Student: A phenylalanine sits among the acidic residues of a helix at this site. What protein is it part of, and what surrounds it in the starting complex? Here are the sequences.

Target: MNQSVIFTDSLEFNTKQNTIKFTAQSMGVDIPCYISTKQLSALLNEKVEPEKAMEVAESFRFDIEEHFEEKIDAEEFDENGAVFY

Starting antibody Fv: VH: EVQLQESGPSLVKPSQTLSLTCSVTGDPVRGPSVSWIRKFPGNKLEYMGYISLKGKTNYHPSLKSRISITRDTSKNQHYLQLSSVTTEDTATYYCANGYLRYWGEGTLVTVSA VL: DIVLTQSPATLSVTPGDSVSLSCRASQSVSNQLHWYQQKSHESPRLLIKYASTRVSGIPSRFSGSGSGTDFTLSINSVETEDFGMYFCQQSFDKHFTFGGGTKLEIK

Tutor: The target is a DUF1488 domain-containing protein from Parashewanella. The structures and binding effects, however plausible, are all computed rather than measured. Numbering runs sequentially along each chain, without an antibody scheme.

Your phenylalanine is target Phe62, which meets heavy Ser33, Tyr50 and Tyr99 and light Lys94. Nearby, the target's Asp63, Glu65, Glu66, Glu69 and Glu70 accept hydrogen bonds or form salt bridges. The light chain also reaches a target loop carrying Ile6, Phe7 and Asp9. Each mutant is compared with the baseline, the best design so far.

Student: How does heavy p.Ser52Arg change affinity for the target?

Tutor: It is predicted to lower it. This CDR-H2 serine hydrogen-bonds to target Glu66. Arginine forms salt bridges with Glu66 and Glu70, but heavy Lys54 stops resting against target His67. The long side chain may cost more to accommodate than its charge repays.

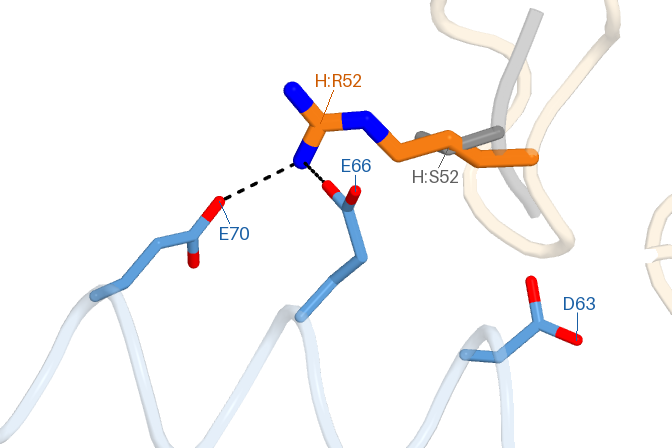
Heavy p.Ser52Arg is shown with the old side chain gray, the new one orange, and target Asp63, Glu66 and Glu70 blue. Dashes in these pictures mark polar contacts in a single prediction; the text counts only contacts that most of the models share.

Student: Does heavy p.Tyr99Arg make a weaker or a stronger binder?

Tutor: A much weaker one, by prediction. The CDR-H3 tyrosine lies against target Arg61 and Phe62 and hydrogen-bonds to Glu65. Arginine keeps the packing partners but loses that bond and brings positive charge close to Arg61, which probably repels it.

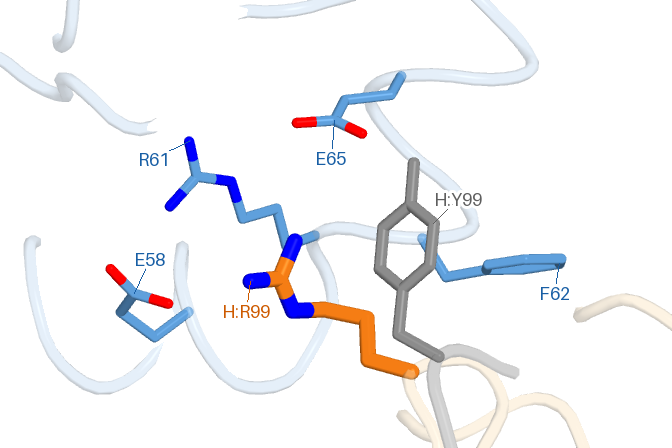
Heavy p.Tyr99Arg is shown with target Glu58, Arg61, Phe62 and Glu65.

Student: Does binding rise or fall after heavy p.Ser33Ala?

Tutor: Predicted binding rises, and this mutant becomes the baseline. The CDR-H1 serine touches target Phe62 and hydrogen-bonds to Asp63. Alanine still touches Phe62 and bonds to Asp63 through its backbone, while heavy Tyr50 gains a hydrogen bond to target Glu66. A small nonpolar group plausibly suits the neighbouring ring better than a hydroxyl does.

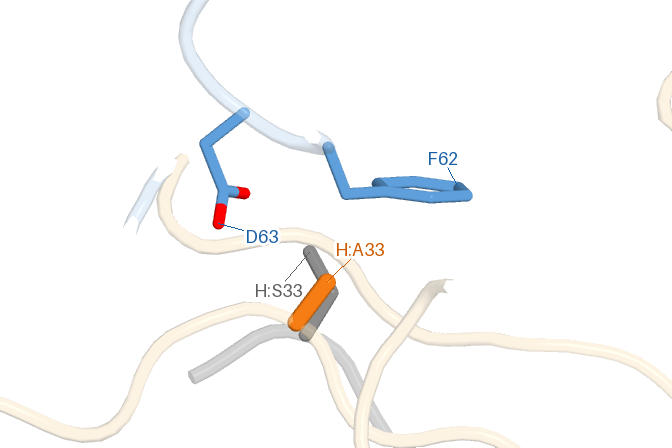
Heavy p.Ser33Ala is shown with target Phe62 and Asp63.

Student: Where does heavy p.Tyr99Asp rank against that baseline?

Tutor: Below it in computed binding. Aspartate only grazes target Arg61 and Phe62, where tyrosine fits closely, and the hydrogen bond to Glu65 disappears. An acid might seem a natural partner for Arg61, but this one appears too short to replace the ring.

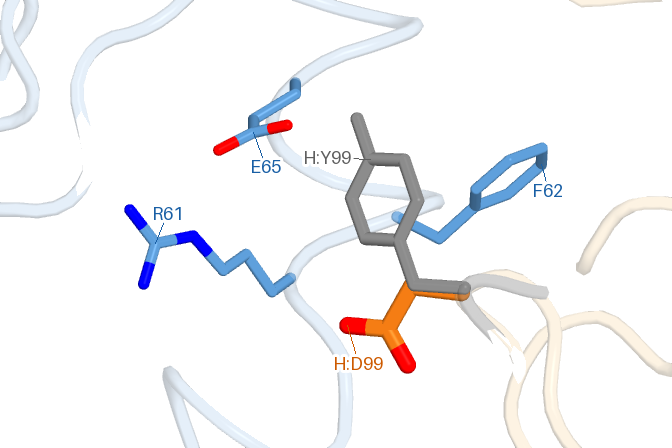
Heavy p.Tyr99Asp is shown with target Arg61, Phe62 and Glu65.

Student: How does heavy p.Leu53Tyr affect the thermodynamic favourability of binding?

Tutor: It goes down in the model. This CDR-H2 leucine nestles against target Phe60 and Asp63, with a backbone hydrogen bond to Asp63. Tyrosine retains all that, and also touches target Leu43 and bonds to its backbone, while heavy Pro28 loses contact with target Ser59. The contacts don't clearly explain the decline.

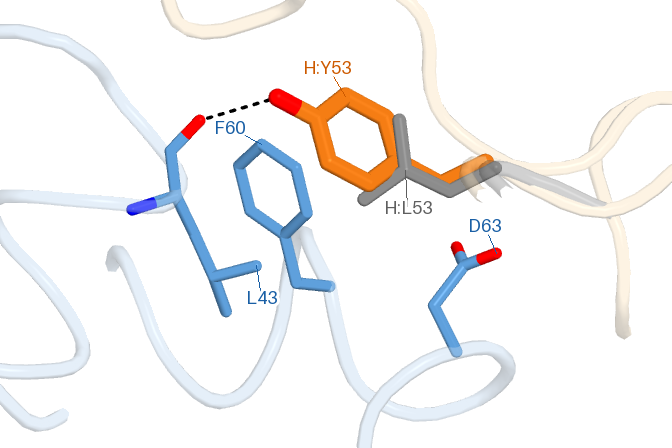
Heavy p.Leu53Tyr is shown with target Leu43, Phe60 and Asp63.

Student: What does heavy p.Pro32Ala do to affinity?

Tutor: Predicted affinity is about unchanged, so proline stays. In CDR-H1 it leans on target Phe60, whereas alanine just brushes Asp63. Heavy Val29 takes up contact with Phe60, perhaps compensating, although heavy Pro28 leaves target Ser59 and heavy Tyr50 loses its bond to Glu66.

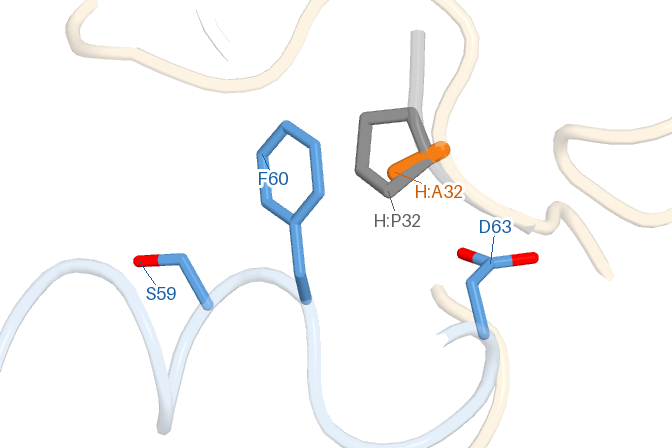
Heavy p.Pro32Ala is shown with target Ser59, Phe60 and Asp63.

Student: Can you tell me whether heavy p.Ala33His weakens or strengthens binding?

Tutor: It is expected to weaken it greatly. Histidine still meets target Phe62 but lacks alanine's backbone bond to Asp63. Heavy Leu53 also comes away from target Phe60, and heavy Pro28 from Ser59, suggesting that a ring is too bulky here and displaces its neighbours.

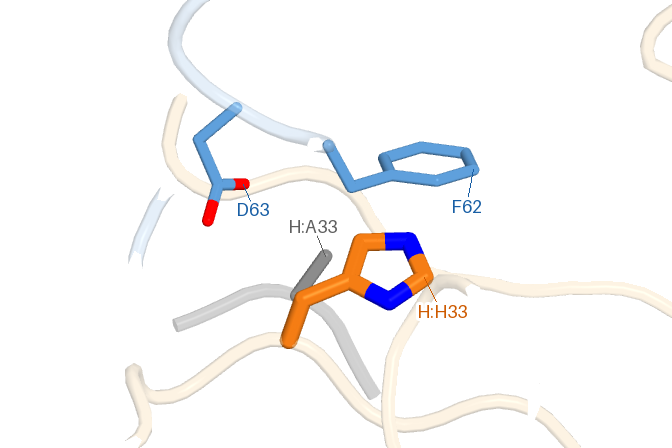
Heavy p.Ala33His is shown with target Phe62 and Asp63.

Student: Which way does binding move after light p.Lys49Tyr?

Tutor: It falls sharply in the prediction. Although it is a framework residue, this lysine forms a salt bridge with target Asp9, which tyrosine scarcely reaches. Heavy Tyr50 also loses its bond to target Glu66, but the missing charge pair seems the likelier cause.

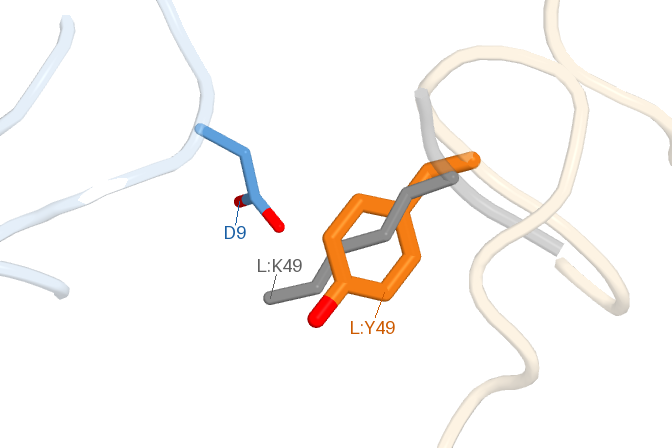
Light p.Lys49Tyr is shown with target Asp9.

Student: How should light p.Ser30Ala be ranked?

Tutor: About level with the baseline in predicted binding, and it isn't kept. Both serine and alanine only skim target Ile6 from CDR-L1, so the hydroxyl seems to contribute little. Light Phe96 settles against target Phe62 without evident benefit.

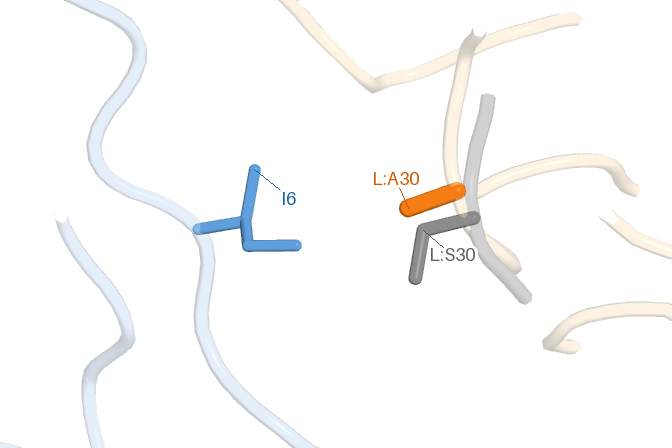
Light p.Ser30Ala is shown with target Ile6.

Student: Is binding more or less favourable with heavy p.Pro32Gly?

Tutor: Computed favourability is essentially unaffected, and the baseline stands. Glycine gives up proline's close fit against target Phe60, leaving only faint contact with Phe60 and Asp63. With alanine tolerated too, the proline ring looks dispensable.

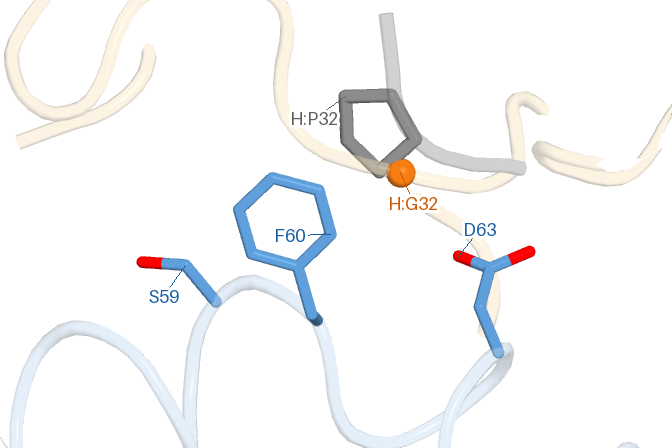
Heavy p.Pro32Gly is shown with target Ser59, Phe60 and Asp63.

Student: How does affinity respond to heavy p.Lys54Val?

Tutor: It is predicted to stay about the same, so lysine remains. This CDR-H2 lysine touches and hydrogen-bonds to target His67 and pairs with Glu70, while valine makes no lasting contact. Heavy Ser52 also loses its bond to target Glu66. New packing, of heavy Tyr50 on Glu66 and light Phe96 on Phe62, may compensate, or lysine's polar contacts may be worth little in competition with water.

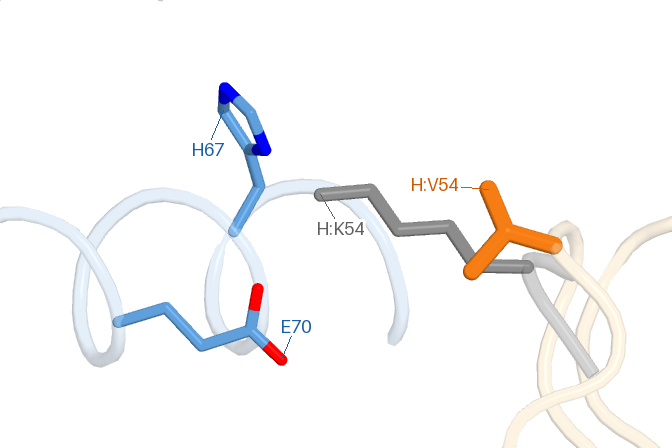
Heavy p.Lys54Val is shown with target His67 and Glu70.

Student: I wonder whether light p.Phe96Val gives a weaker or a stronger binder.

Tutor: Far weaker, as modelled. This CDR-L3 phenylalanine makes only glancing contact with target Phe62, and valine has no stable target contact. Light Lys94 loses its hold on Phe62 as well. The effect exceeds what the direct contact suggests, so the ring may support the shape of the surrounding binding surface.

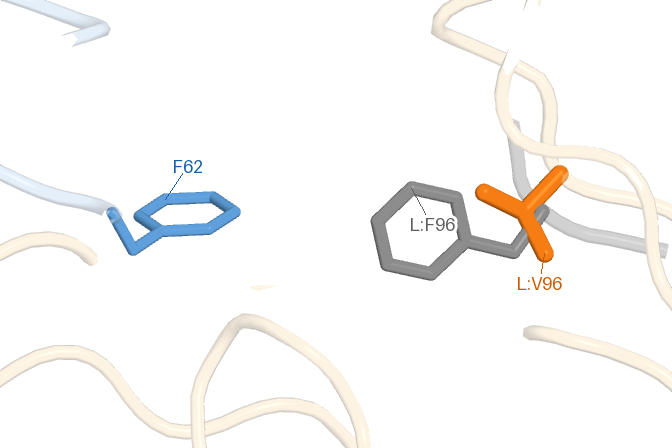
Light p.Phe96Val is shown with target Phe62.

Student: Does binding rise or fall with heavy p.Tyr50Phe?

Tutor: Computed binding falls. Either ring lies against target Phe62 from CDR-H2, but phenylalanine lacks the hydroxyl that bonds to Glu66. That points to a useful hydroxyl, though the same bond vanishes harmlessly with heavy p.Pro32Ala, so it may not be the whole explanation.

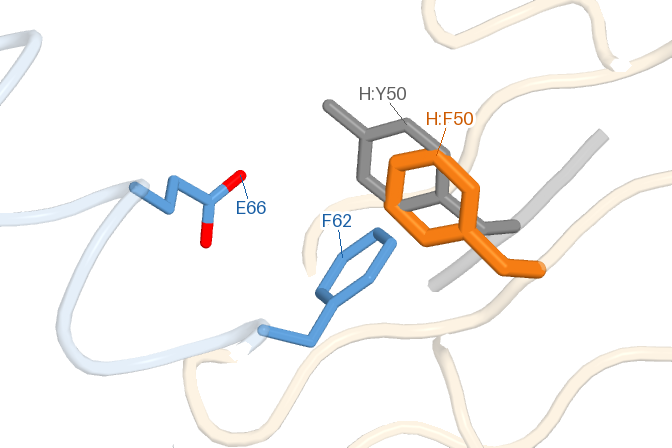
Heavy p.Tyr50Phe is shown with target Phe62 and Glu66.

Student: Where does light p.Lys94Phe stand against the baseline?

Tutor: Below it in modelled binding. The CDR-L3 lysine rests on target Phe62 and forms a salt bridge with Glu69. Phenylalanine does neither and contacts target Gln3 instead. Lysine probably fits because it offers a hydrocarbon stem to the ring and a charged tip to the acid.

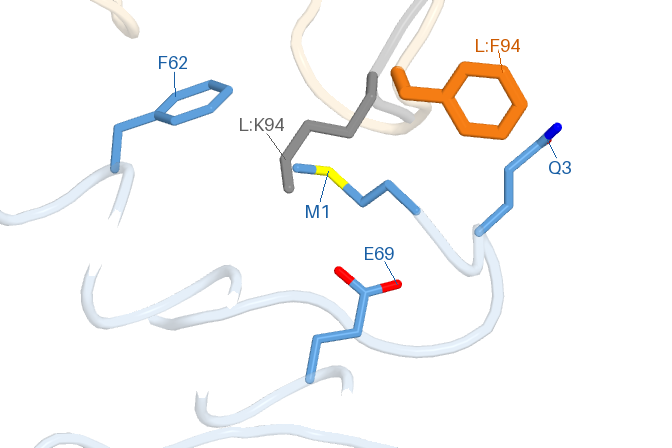
Light p.Lys94Phe is shown with target Met1, Gln3, Phe62 and Glu69.

Student: What happens to the favourability of binding with light p.Phe92Tyr?

Tutor: It is predicted to be much the same, and the substitution is dropped. Both rings sit against target Ile6 from CDR-L3, and the added hydroxyl finds no partner on the target.

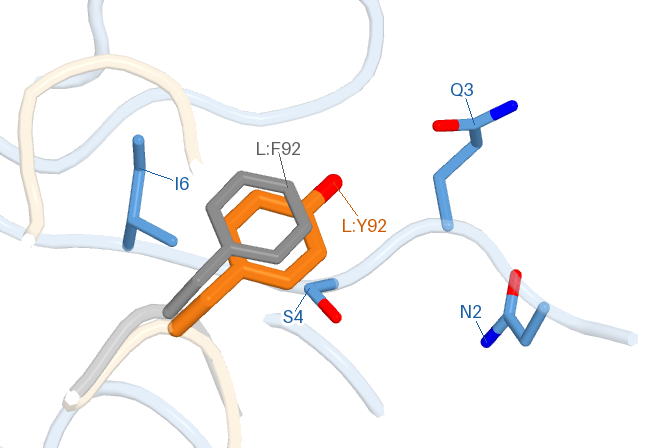
Light p.Phe92Tyr is shown with target Asn2, Gln3, Ser4 and Ile6.

Student: How does heavy p.Ser52Asn change affinity?

Tutor: It is predicted to raise it, making this mutant the baseline. Like serine, asparagine hydrogen-bonds to target Glu66. Heavy Tyr50 now presses against Glu66 too, while heavy Lys54 no longer lies against target His67. The slightly longer amide may reach the acid with better geometry, though the contacts alone don't establish that.

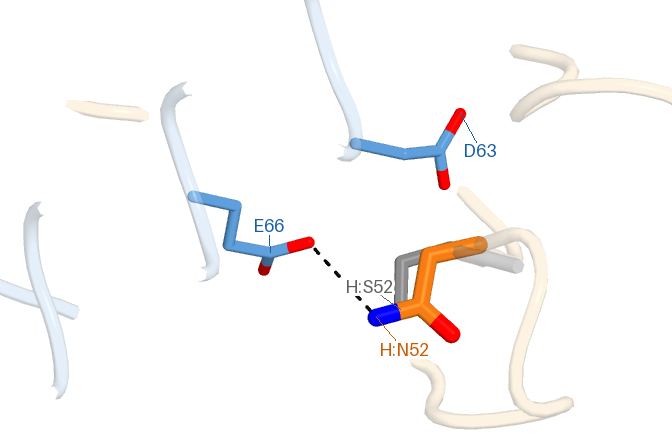
Heavy p.Ser52Asn is shown with target Asp63 and Glu66.

Student: Is the binder weaker or stronger with heavy p.Gly31Arg?

Tutor: Weaker, according to the prediction. This CDR-H1 glycine is at the fringe of target Phe60. Arginine finds no consistent partner, and heavy Pro32 loses its contact with target Ser59. The loop may rely on glycine's small size or backbone freedom.

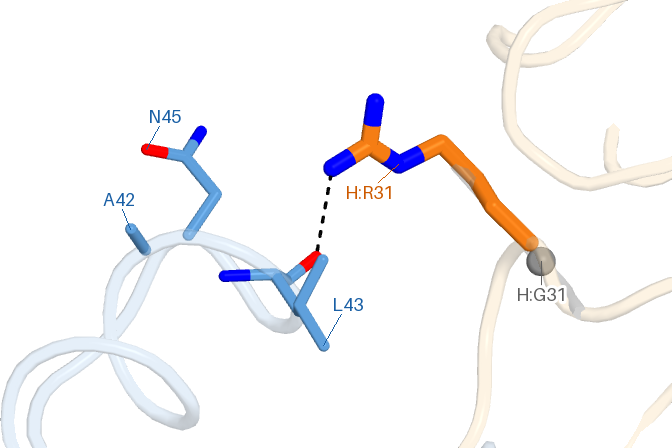
Heavy p.Gly31Arg is shown with target Ala42, Leu43 and Asn45.

Student: Which way does binding go after heavy p.Asn52His?

Tutor: Predicted binding falls steeply. Histidine lies against target Asp63 and Glu66 and bonds to the Asp63 backbone, but gives up asparagine's hydrogen bond to Glu66. Heavy Lys54 loses its bond to target His67, and heavy Pro32 parts from Ser59. As with arginine here, bulk seems to be the trouble.

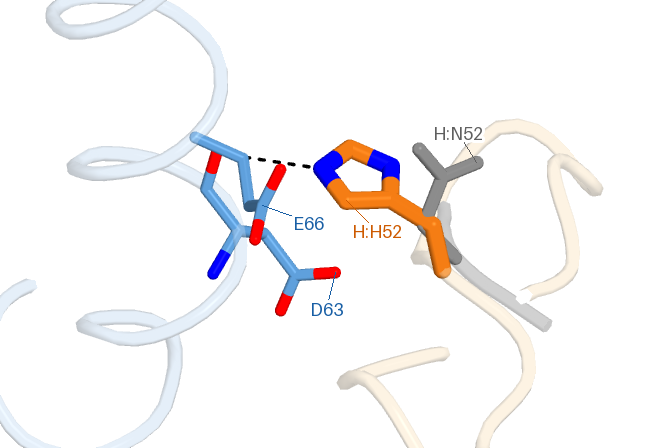
Heavy p.Asn52His is shown with target Asp63 and Glu66.

Student: Which design comes out best overall?

Tutor: The one carrying heavy p.Ser33Ala/p.Ser52Asn. It is predicted to bind better than the starting Fv, and its interface is modelled with confidence.

Final design: VH: EVQLQESGPSLVKPSQTLSLTCSVTGDPVRGPAVSWIRKFPGNKLEYMGYINLKGKTNYHPSLKSRISITRDTSKNQHYLQLSSVTTEDTATYYCANGYLRYWGEGTLVTVSA VL: DIVLTQSPATLSVTPGDSVSLSCRASQSVSNQLHWYQQKSHESPRLLIKYASTRVSGIPSRFSGSGSGTDFTLSINSVETEDFGMYFCQQSFDKHFTFGGGTKLEIK

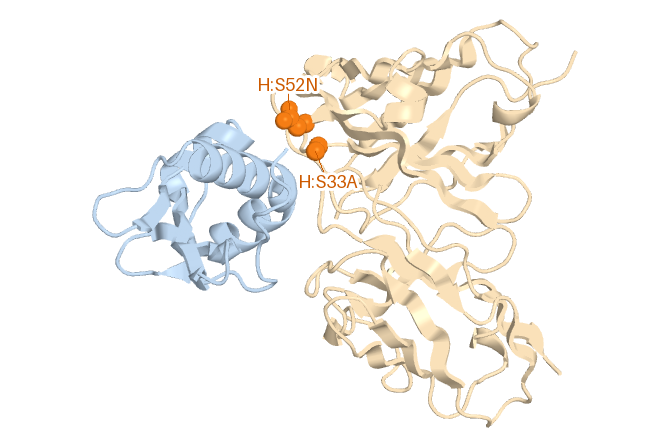
The whole final complex is shown with the target pale blue, the binder pale orange, and the side chains of heavy p.Ser33Ala/p.Ser52Asn as orange spheres.

Student: So what does this target want from a binder?

Tutor: The predictions favour enclosing target Phe62 while satisfying the acids around it. That means a small alanine at heavy 33, a phenylalanine at light 96, and side chains that combine packing with a polar tip: heavy Tyr50 for target Glu66, heavy Tyr99 for Glu65 and light Lys94 for Glu69. Heavy 52 does best with a compact, neutral hydrogen-bond donor, asparagine ahead of serine. Heavy 53 prefers leucine to tyrosine, and heavy 31 glycine to arginine. At the target's loop, Asp9 favours the positive charge of light Lys49, while Ile6 accepts either phenylalanine or tyrosine at light 92. Heavy 32, heavy 54 and light 30 tolerate the substitutions tried.

The predictions argue against bulk at heavy 33 or 52, replacing the rings at heavy 99 or light 96, and exchanging light Lys49 or Lys94 for aromatics. They also discourage adding arginine simply because the target is acidic, especially beside its Arg61.